The binder covers a patch of a Pseudovibrio GNAT-family acetyltransferase where a helix and the loop after it lie beside several strands. Aromatic side chains are exposed here, with acidic ones around them.

Target: MTLILSSDDAPHFLTQLCDWFAQEWGELDPVNLRQSDLEGPSPLLAISEEGKLIGGLAFTIAPEPQSTTNSIWINALLVAPEHRRKGIASKLVSAAEKAAALKGITELFVYTEYAALYTGCFWELLETKEGNSVLSKALEPRVREEPL

The binder is a 125-residue nanobody, numbered sequentially rather than by an antibody scheme.

Starting design: EVQLVESGGGLVQPGGSLRLSCAASGFTVSRASMAWFRQAPGKEREGVSGIVGRRGRTYYADSVKGRFTISSDNAKNTVYLQMNSLRPEDTAVYYCARPNGYGPPWKYPGFMAYWGKGTLVTVSS

Predicted structure:
Amino acid sequence: MTLILSSDDAPHFLTQLCDWFAQEWGELDPVNLRQSDLEGPSPLLAISEEGKLIGGLAFTIAPEPQSTTNSIWINALLVAPEHRRKGIASKLVSAAEKAAALKGITELFVYTEYAALYTGCFWELLETKEGNSVLSKALEPRVREEPL
Amino acid sequence: EVQLVESGGGLVQPGGSLRLSCAASGFTVSRASMAWFRQAPGKEREGVSGIVGRRGRTYYADSVKGRFTISSDNAKNTVYLQMNSLRPEDTAVYYCARPNGYGPPWKYPGFMAYWGKGTLVTVSS
């Protein structure tokens, strides 16, 4: 059974996940992690029954389409090649929706070559250009604790 | 202090060639993804080409495939865009950019954390 965890709960896998992302898409500049008061969830991990990292998902902050308003985007999603086509990507997307909702995020965005994954998770297709799509998902708000 | 400085723009006849340069400082080009965007008057900024990841995989917009080539020179910490068979439709300000996000960000300007000032390319007879 594949286990989906926040990287907050298993931080030693985060280095491995970040290395996978960097190999695929290059190193990020950590100085730009500073944003306004908007904060996305920590990266998510997919862990095999044998306790190995087999996938992950990360978020970023970027403007909404046709807007200057920043929102949270699913920015990266990888599944190890030998574990693909087993529903792990869909499990990661579903966990991302829940993690974002818990942080009070009301809408997520994604830019992807794999629109069918997200429409299969009931995301709304906003636009497609040259094989890449922008989709969004409205999230049910979770109960927030108010400061005392 | 990341800086990106484009150069090599100018006026060229249709069918001509130009090579754009993007000199980078504050990071190592070979360890990052880099992209070229362009913006024609009255149009939205659009992705032209990307060089992605440590493997240096290259991507091109359909409108420039076969005519434009992205490359890098790690010793000079510089990214290039070789533009051949230029057309009037290629007239635009060209920008070099670096993302602050994973995924295939080379096409989406909202994922770019750093931009150069741009260099003007005019293709006119």

All structures and outcomes here reflect a prediction model's view of the interface, not a lab result. At the outset, the binder's CDR1 and CDR2 loops meet target residues Glu24 to Glu27, while CDR3 reaches across the strands. Each trial modifies the best design so far, called the parent.

## Trial 1: Positions 101 and 108

Relative to the parent, Gly101Pro/Tyr108Thr is predicted to bind far worse. Binder Gly101 grazes target Leu28 and Asn75, while binder Tyr108 rests on target Trp73 and hydrogen-bonds to the Pro63 backbone. The variant cannot be placed reliably, so contacts cannot identify a culprit.

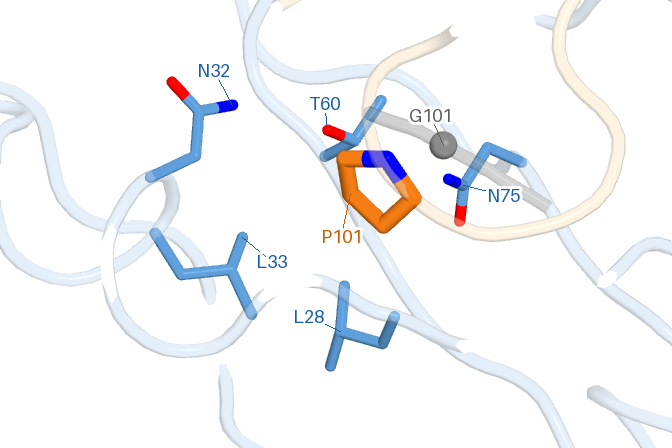
Gly101Pro near target Leu28 and Asn75, with the old side chain gray, the new one orange and target residues blue. These views use one predicted model apiece and draw its polar contacts as dashes; a bond that most other predictions lack is treated as absent in the text.

## Trial 2: Position 111

For Phe111Ser, predicted affinity is lower than the parent's. The CDR3 phenylalanine lies against target Thr60, Trp73 and Tyr111. Serine holds no steady contact, probably being too small and polar for this aromatic patch, and binder Pro104 also loses target Tyr111.

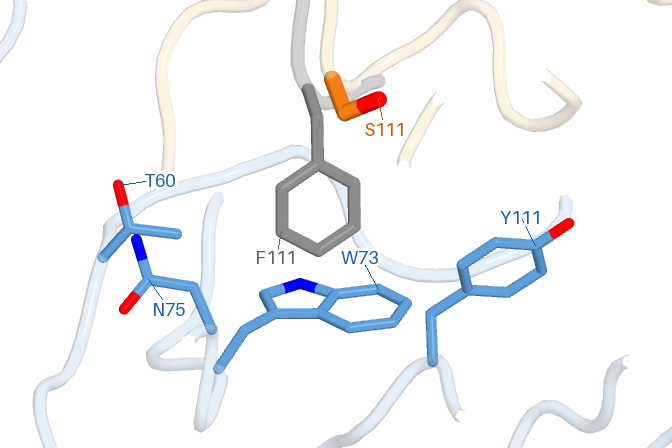
Phe111Ser with target Thr60, Trp73 and Tyr111.

## Trial 3: Positions 103 and 111

Carrying Gly103Val/Phe111Val, the modelled complex appears far less stable. In the parent, binder Gly103 hydrogen-bonds to target Asn75, backbone to backbone. Branched valine might hinder that approach, but the binder also loses its Phe111 ring, and no dependable pose emerges.

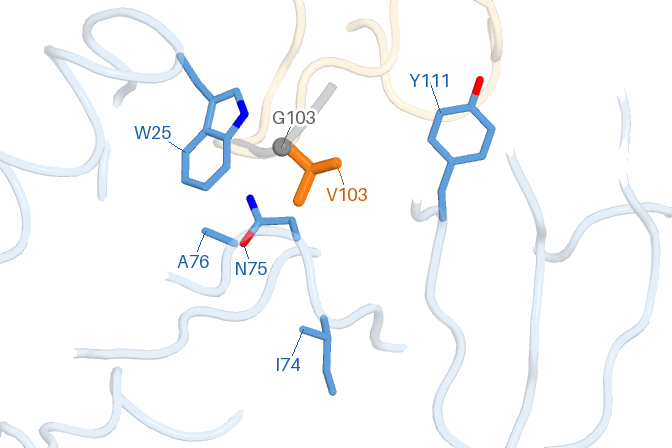
Gly103Val with target Trp25, Asn75 and Ala76.

## Trial 4: Position 54

Think of Arg54Pro as a predicted upgrade to binding; it joins the parent. The CDR2 arginine only brushes target Asp19, Ala22, Gln23 and Glu27, whereas proline settles against Gln23. Its compact ring may also steady the loop. The gain comes despite binder Tyr108 losing its bond to target Pro63.

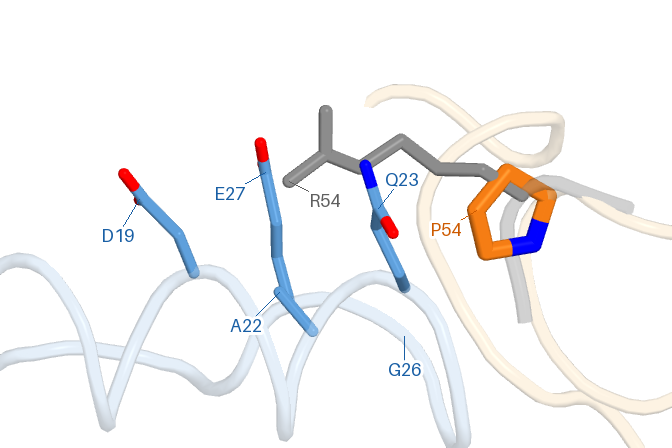
Arg54Pro with target Ala22, Gln23 and Glu27.

## Trial 5: Positions 108 and 110

The Tyr108Phe/Gly110Leu variant's predicted affinity falls sharply. Without its hydroxyl, binder ring 108 leaves target Trp73 for Lys129 and Val134, keeping Tyr111. Leucine, like the glycine before it, only skims target Ala62 and Pro63. These contacts do not explain so large a drop.

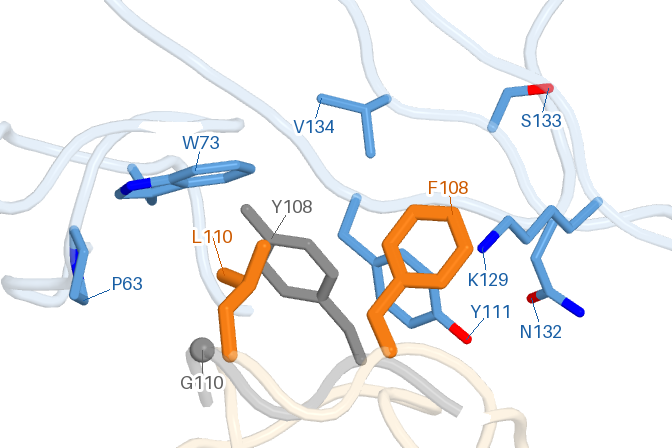
Tyr108Phe/Gly110Leu with target Trp73, Tyr111, Lys129 and Val134.

## Trial 6: Positions 108 and 111

Tyr108Phe/Phe111Val is expected to bind much worse than the parent. Binder ring 108 keeps target Trp73 and Tyr111, but valine gives up the packing of binder Phe111 and scarcely reaches target Ala62. The shortened side chain is the likelier cause, though it is not tested alone.

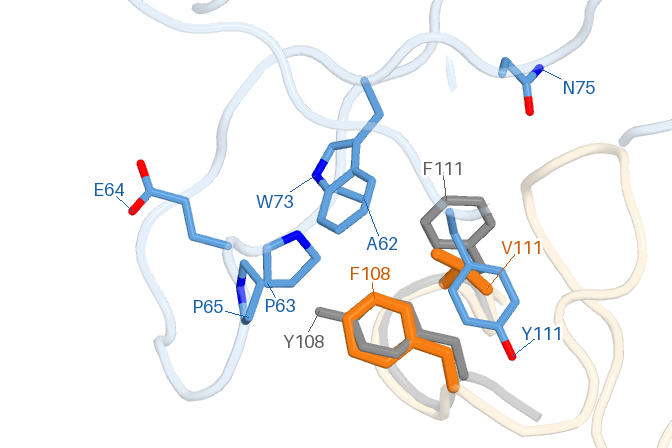
Tyr108Phe/Phe111Val with target Ala62, Trp73 and Tyr111.

## Trial 7: Positions 103 and 108

For Gly103Ile/Tyr108Asn, computed affinity is lower. Isoleucine keeps the backbone bond to target Asn75 and adds packing there and on Trp25 and Ala76. Asparagine, however, abandons target Trp73 and Tyr111, and binder Phe111 loses the latter too. The aromatic losses may outweigh the gains.

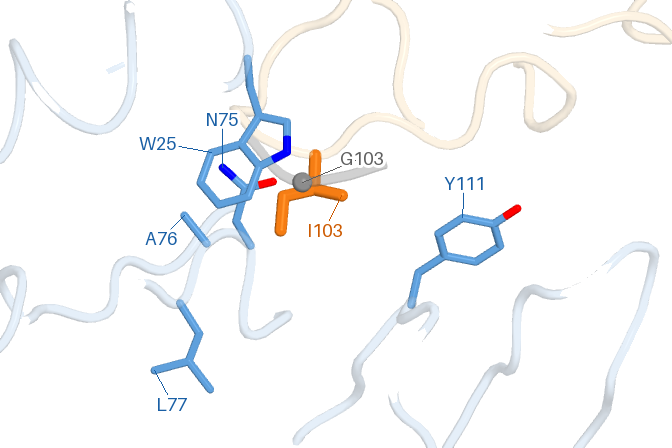
Gly103Ile with target Trp25, Asn75 and Ala76.

## Trial 8: Positions 31 and 98

With Arg31Ser/Arg98Leu, the predicted complex appears less stable. In CDR1, serine keeps the backbone bond to target Glu27 but loses the packing and salt bridge. In CDR3, leucine cannot replace arginine's hydrogen bond to that glutamate's backbone. Removing positive charge plausibly suits this acidic loop poorly.

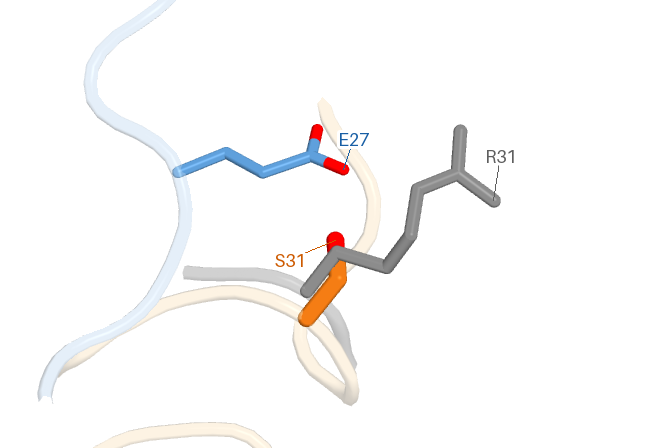
Arg31Ser with target Glu27.

## Trial 9: Position 111

Think of Phe111Asn as an expected downgrade. Packing on target Ala62, Trp73 and Tyr111 disappears, as does binder Tyr102's backbone bond to target Asn75. Like serine, a polar amide seems a poor match for this patch.

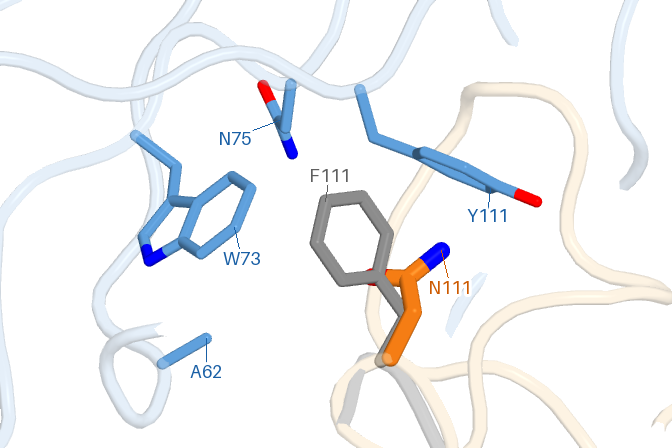
Phe111Asn with target Ala62, Trp73 and Tyr111.

## Trial 10: Positions 105 and 107

The Pro105Ser/Lys107Asn variant's predicted affinity increases, and it becomes the parent. Serine touches target Tyr111, where proline had no steady partner. Asparagine trades lysine's contacts, including a salt bridge to target Glu130, for a hydrogen bond to that same tyrosine. Binder Trp106 now leans on target Glu130, perhaps compensating. Either substitution could be responsible.

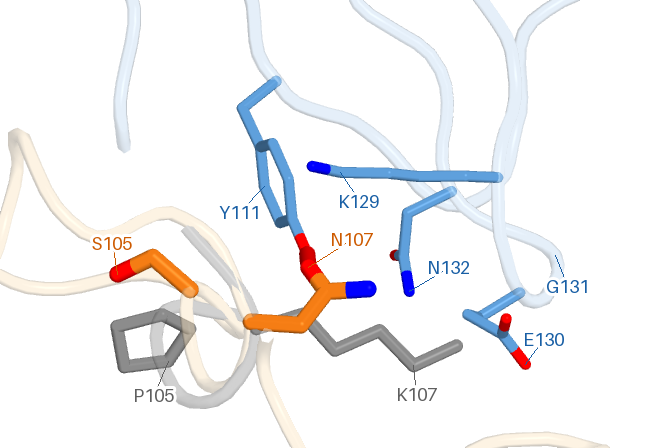
Pro105Ser/Lys107Asn with target Tyr111 and Glu130.

## Trial 11: Positions 32 and 107

Relative to the parent, Ala32Ile/Asn107Leu is predicted to bind worse. Isoleucine presses on target Glu27, which alanine only grazed, and binder Arg98 loses its bond there. Leucine swaps the hydrogen bond to target Tyr111 for contact with Glu130. Both put hydrocarbon beside acidic residues, probably a poor trade.

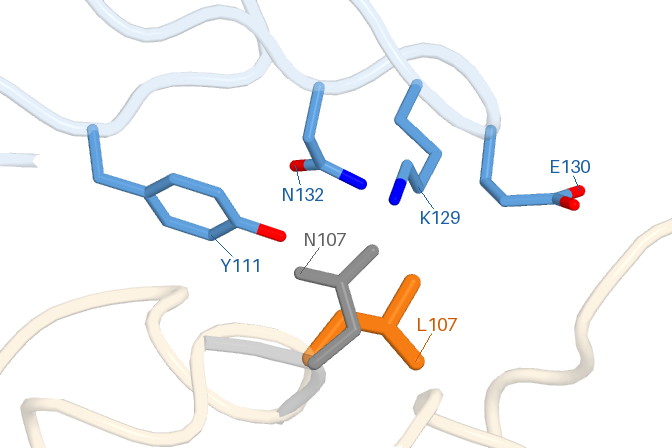
Asn107Leu with target Tyr111 and Glu130.

## Trial 12: Positions 33 and 55

For Ser33Trp/Arg55His, modelled affinity is lower. Tryptophan replaces serine's hydrogen bond to the target Trp25 backbone with packing. Histidine touches target Glu24 and bonds to its backbone but, being mostly uncharged, lacks arginine's salt bridge. Binder Asn100 also loses its bonds to target Asp29 and Asn32.

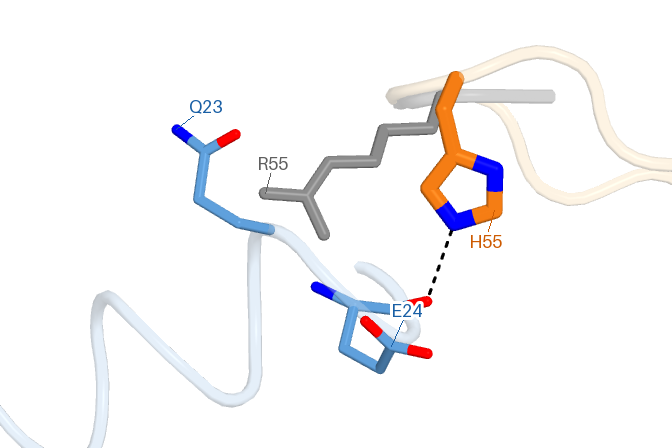
Arg55His with target Gln23 and Glu24.

## Trial 13: Positions 54 and 104

Carrying Pro54Leu/Pro104Tyr, the computed complex appears less stable. Leucine adds contact with target Ala22 and a backbone bond to Gln23. Tyrosine loses proline's contact with target Glu113 and only brushes Trp25 and Asn75. Binder Asn100 again releases target Asp29 and Asn32, which may offset new salt bridges nearby.

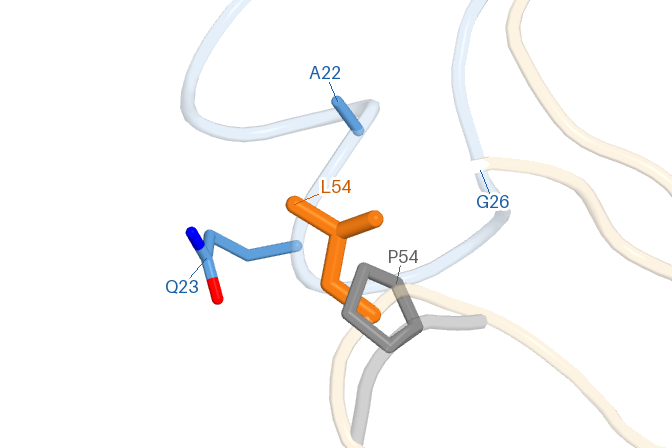
Pro54Leu with target Ala22 and Gln23.

## Trial 14: Positions 101 and 108

Think of Gly101Val/Tyr108Arg as a predicted upgrade; both substitutions are carried forward. Valine reaches target Thr60, which glycine did not. Arginine gives up target Trp73 but still lies against Tyr111 and adds a salt bridge to Glu127, apparently suiting a spot that is both aromatic and acidic. The pair prevails although binder Asn107 loses its hydrogen bond.

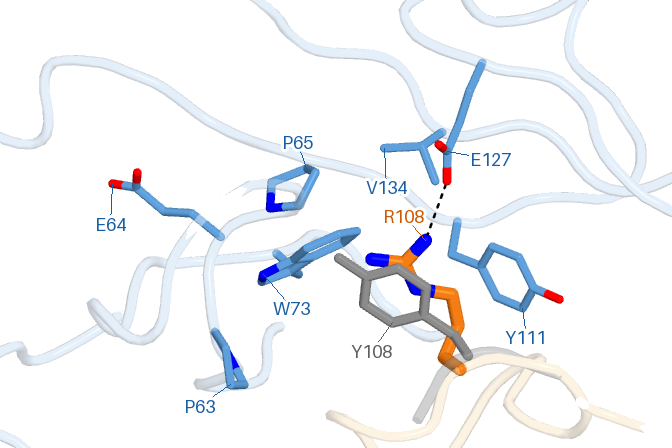
Tyr108Arg with target Trp73, Tyr111 and Glu127.

## Trial 15: Position 111

The Phe111Leu variant's predicted affinity is roughly maintained, so the parent stays. Leucine loses the ring's packing and only skims target residues including Thr60 and Ala62. Contacts alone do not explain this tolerance, but comparison with serine and asparagine suggests that hydrophobic bulk matters.

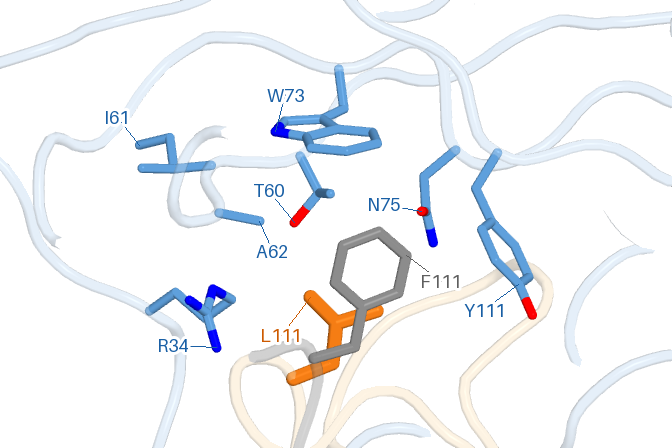
Phe111Leu with target Thr60, Ala62, Trp73 and Tyr111.

## Trial 16: Positions 59 and 101

Tyr59Ala/Val101Ile is expected to bind about as well as the parent, which is retained. Isoleucine keeps valine's contact with target Thr60, while alanine drops the CDR2 tyrosine's packing and hydrogen bond with target Glu113. That interaction seems dispensable, unless isoleucine compensates.

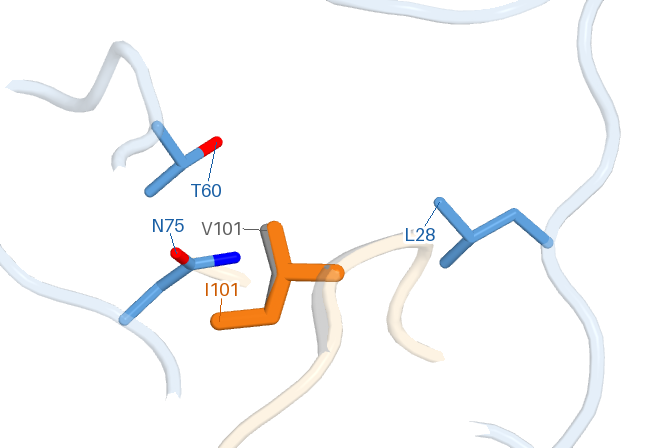
Val101Ile with target Leu28, Thr60 and Asn75.

## Trial 17: Position 104

For Pro104Met, expected affinity is similar, leaving the parent unchanged. Proline rests on target Trp25 and Tyr111. Methionine keeps the tyrosine, reaches target Glu113 and bonds through its backbone to target Asn75, apparently an even exchange.

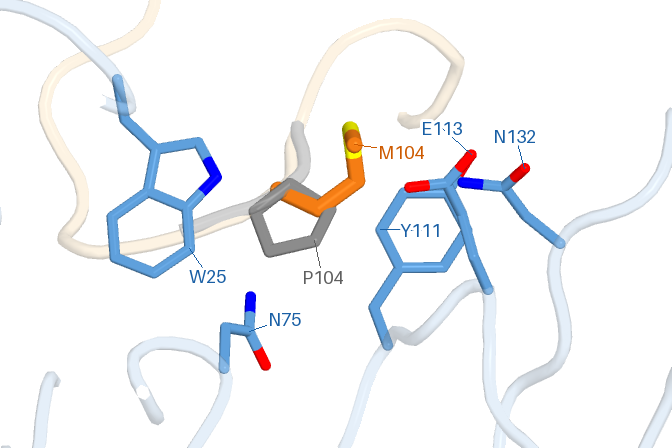
Pro104Met with target Trp25, Asn75, Tyr111 and Glu113.

## What this target wants

The best design comes from trial 14 and carries Arg54Pro/Gly101Val/Pro105Ser/Lys107Asn/Tyr108Arg. It is predicted to bind far better than the start, with a confidently modelled interface.

Final design: EVQLVESGGGLVQPGGSLRLSCAASGFTVSRASMAWFRQAPGKEREGVSGIVGPRGRTYYADSVKGRFTISSDNAKNTVYLQMNSLRPEDTAVYYCARPNVYGPSWNRPGFMAYWGKGTLVTVSS

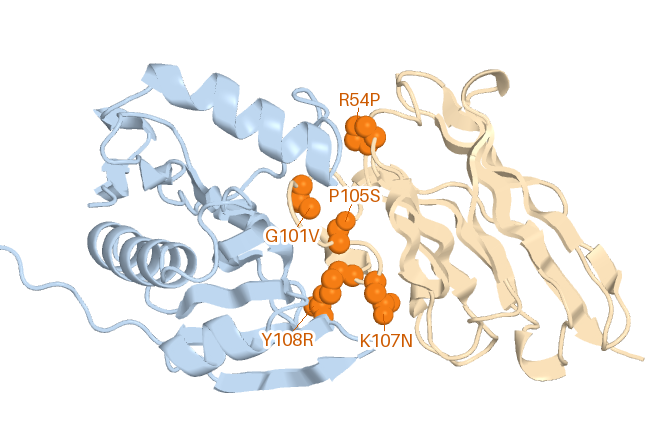
The final complex, with the target pale blue, the binder pale orange and side chains that differ from the start as orange spheres.

Over the strands, the predictions favor a sizeable hydrophobic residue, phenylalanine or leucine, at binder position 111. They also favor valine or isoleucine at 101 against target Thr60 together with arginine at 108 toward target Glu127, and the small polar binder pair Ser105 and Asn107. These gains are seen only in pairs.

Along the target's helix and acidic loop, the predictions favor proline at binder position 54 and keeping the polar contacts of binder Arg31, Ser33, Arg55, Arg98 and Asn100. Binder Tyr102 lies against target Phe21 and Leu28, though it is never varied. Binder positions 59 and 104 allow some change.

The predictions argue against small polar residues at binder position 111 and against trading the short polar or charged contacts around the acidic patches for hydrophobic packing alone. Proline at 101, valine at 111 and bulk at 103 or 110 also deserve caution, although each fares poorly only alongside another substitution.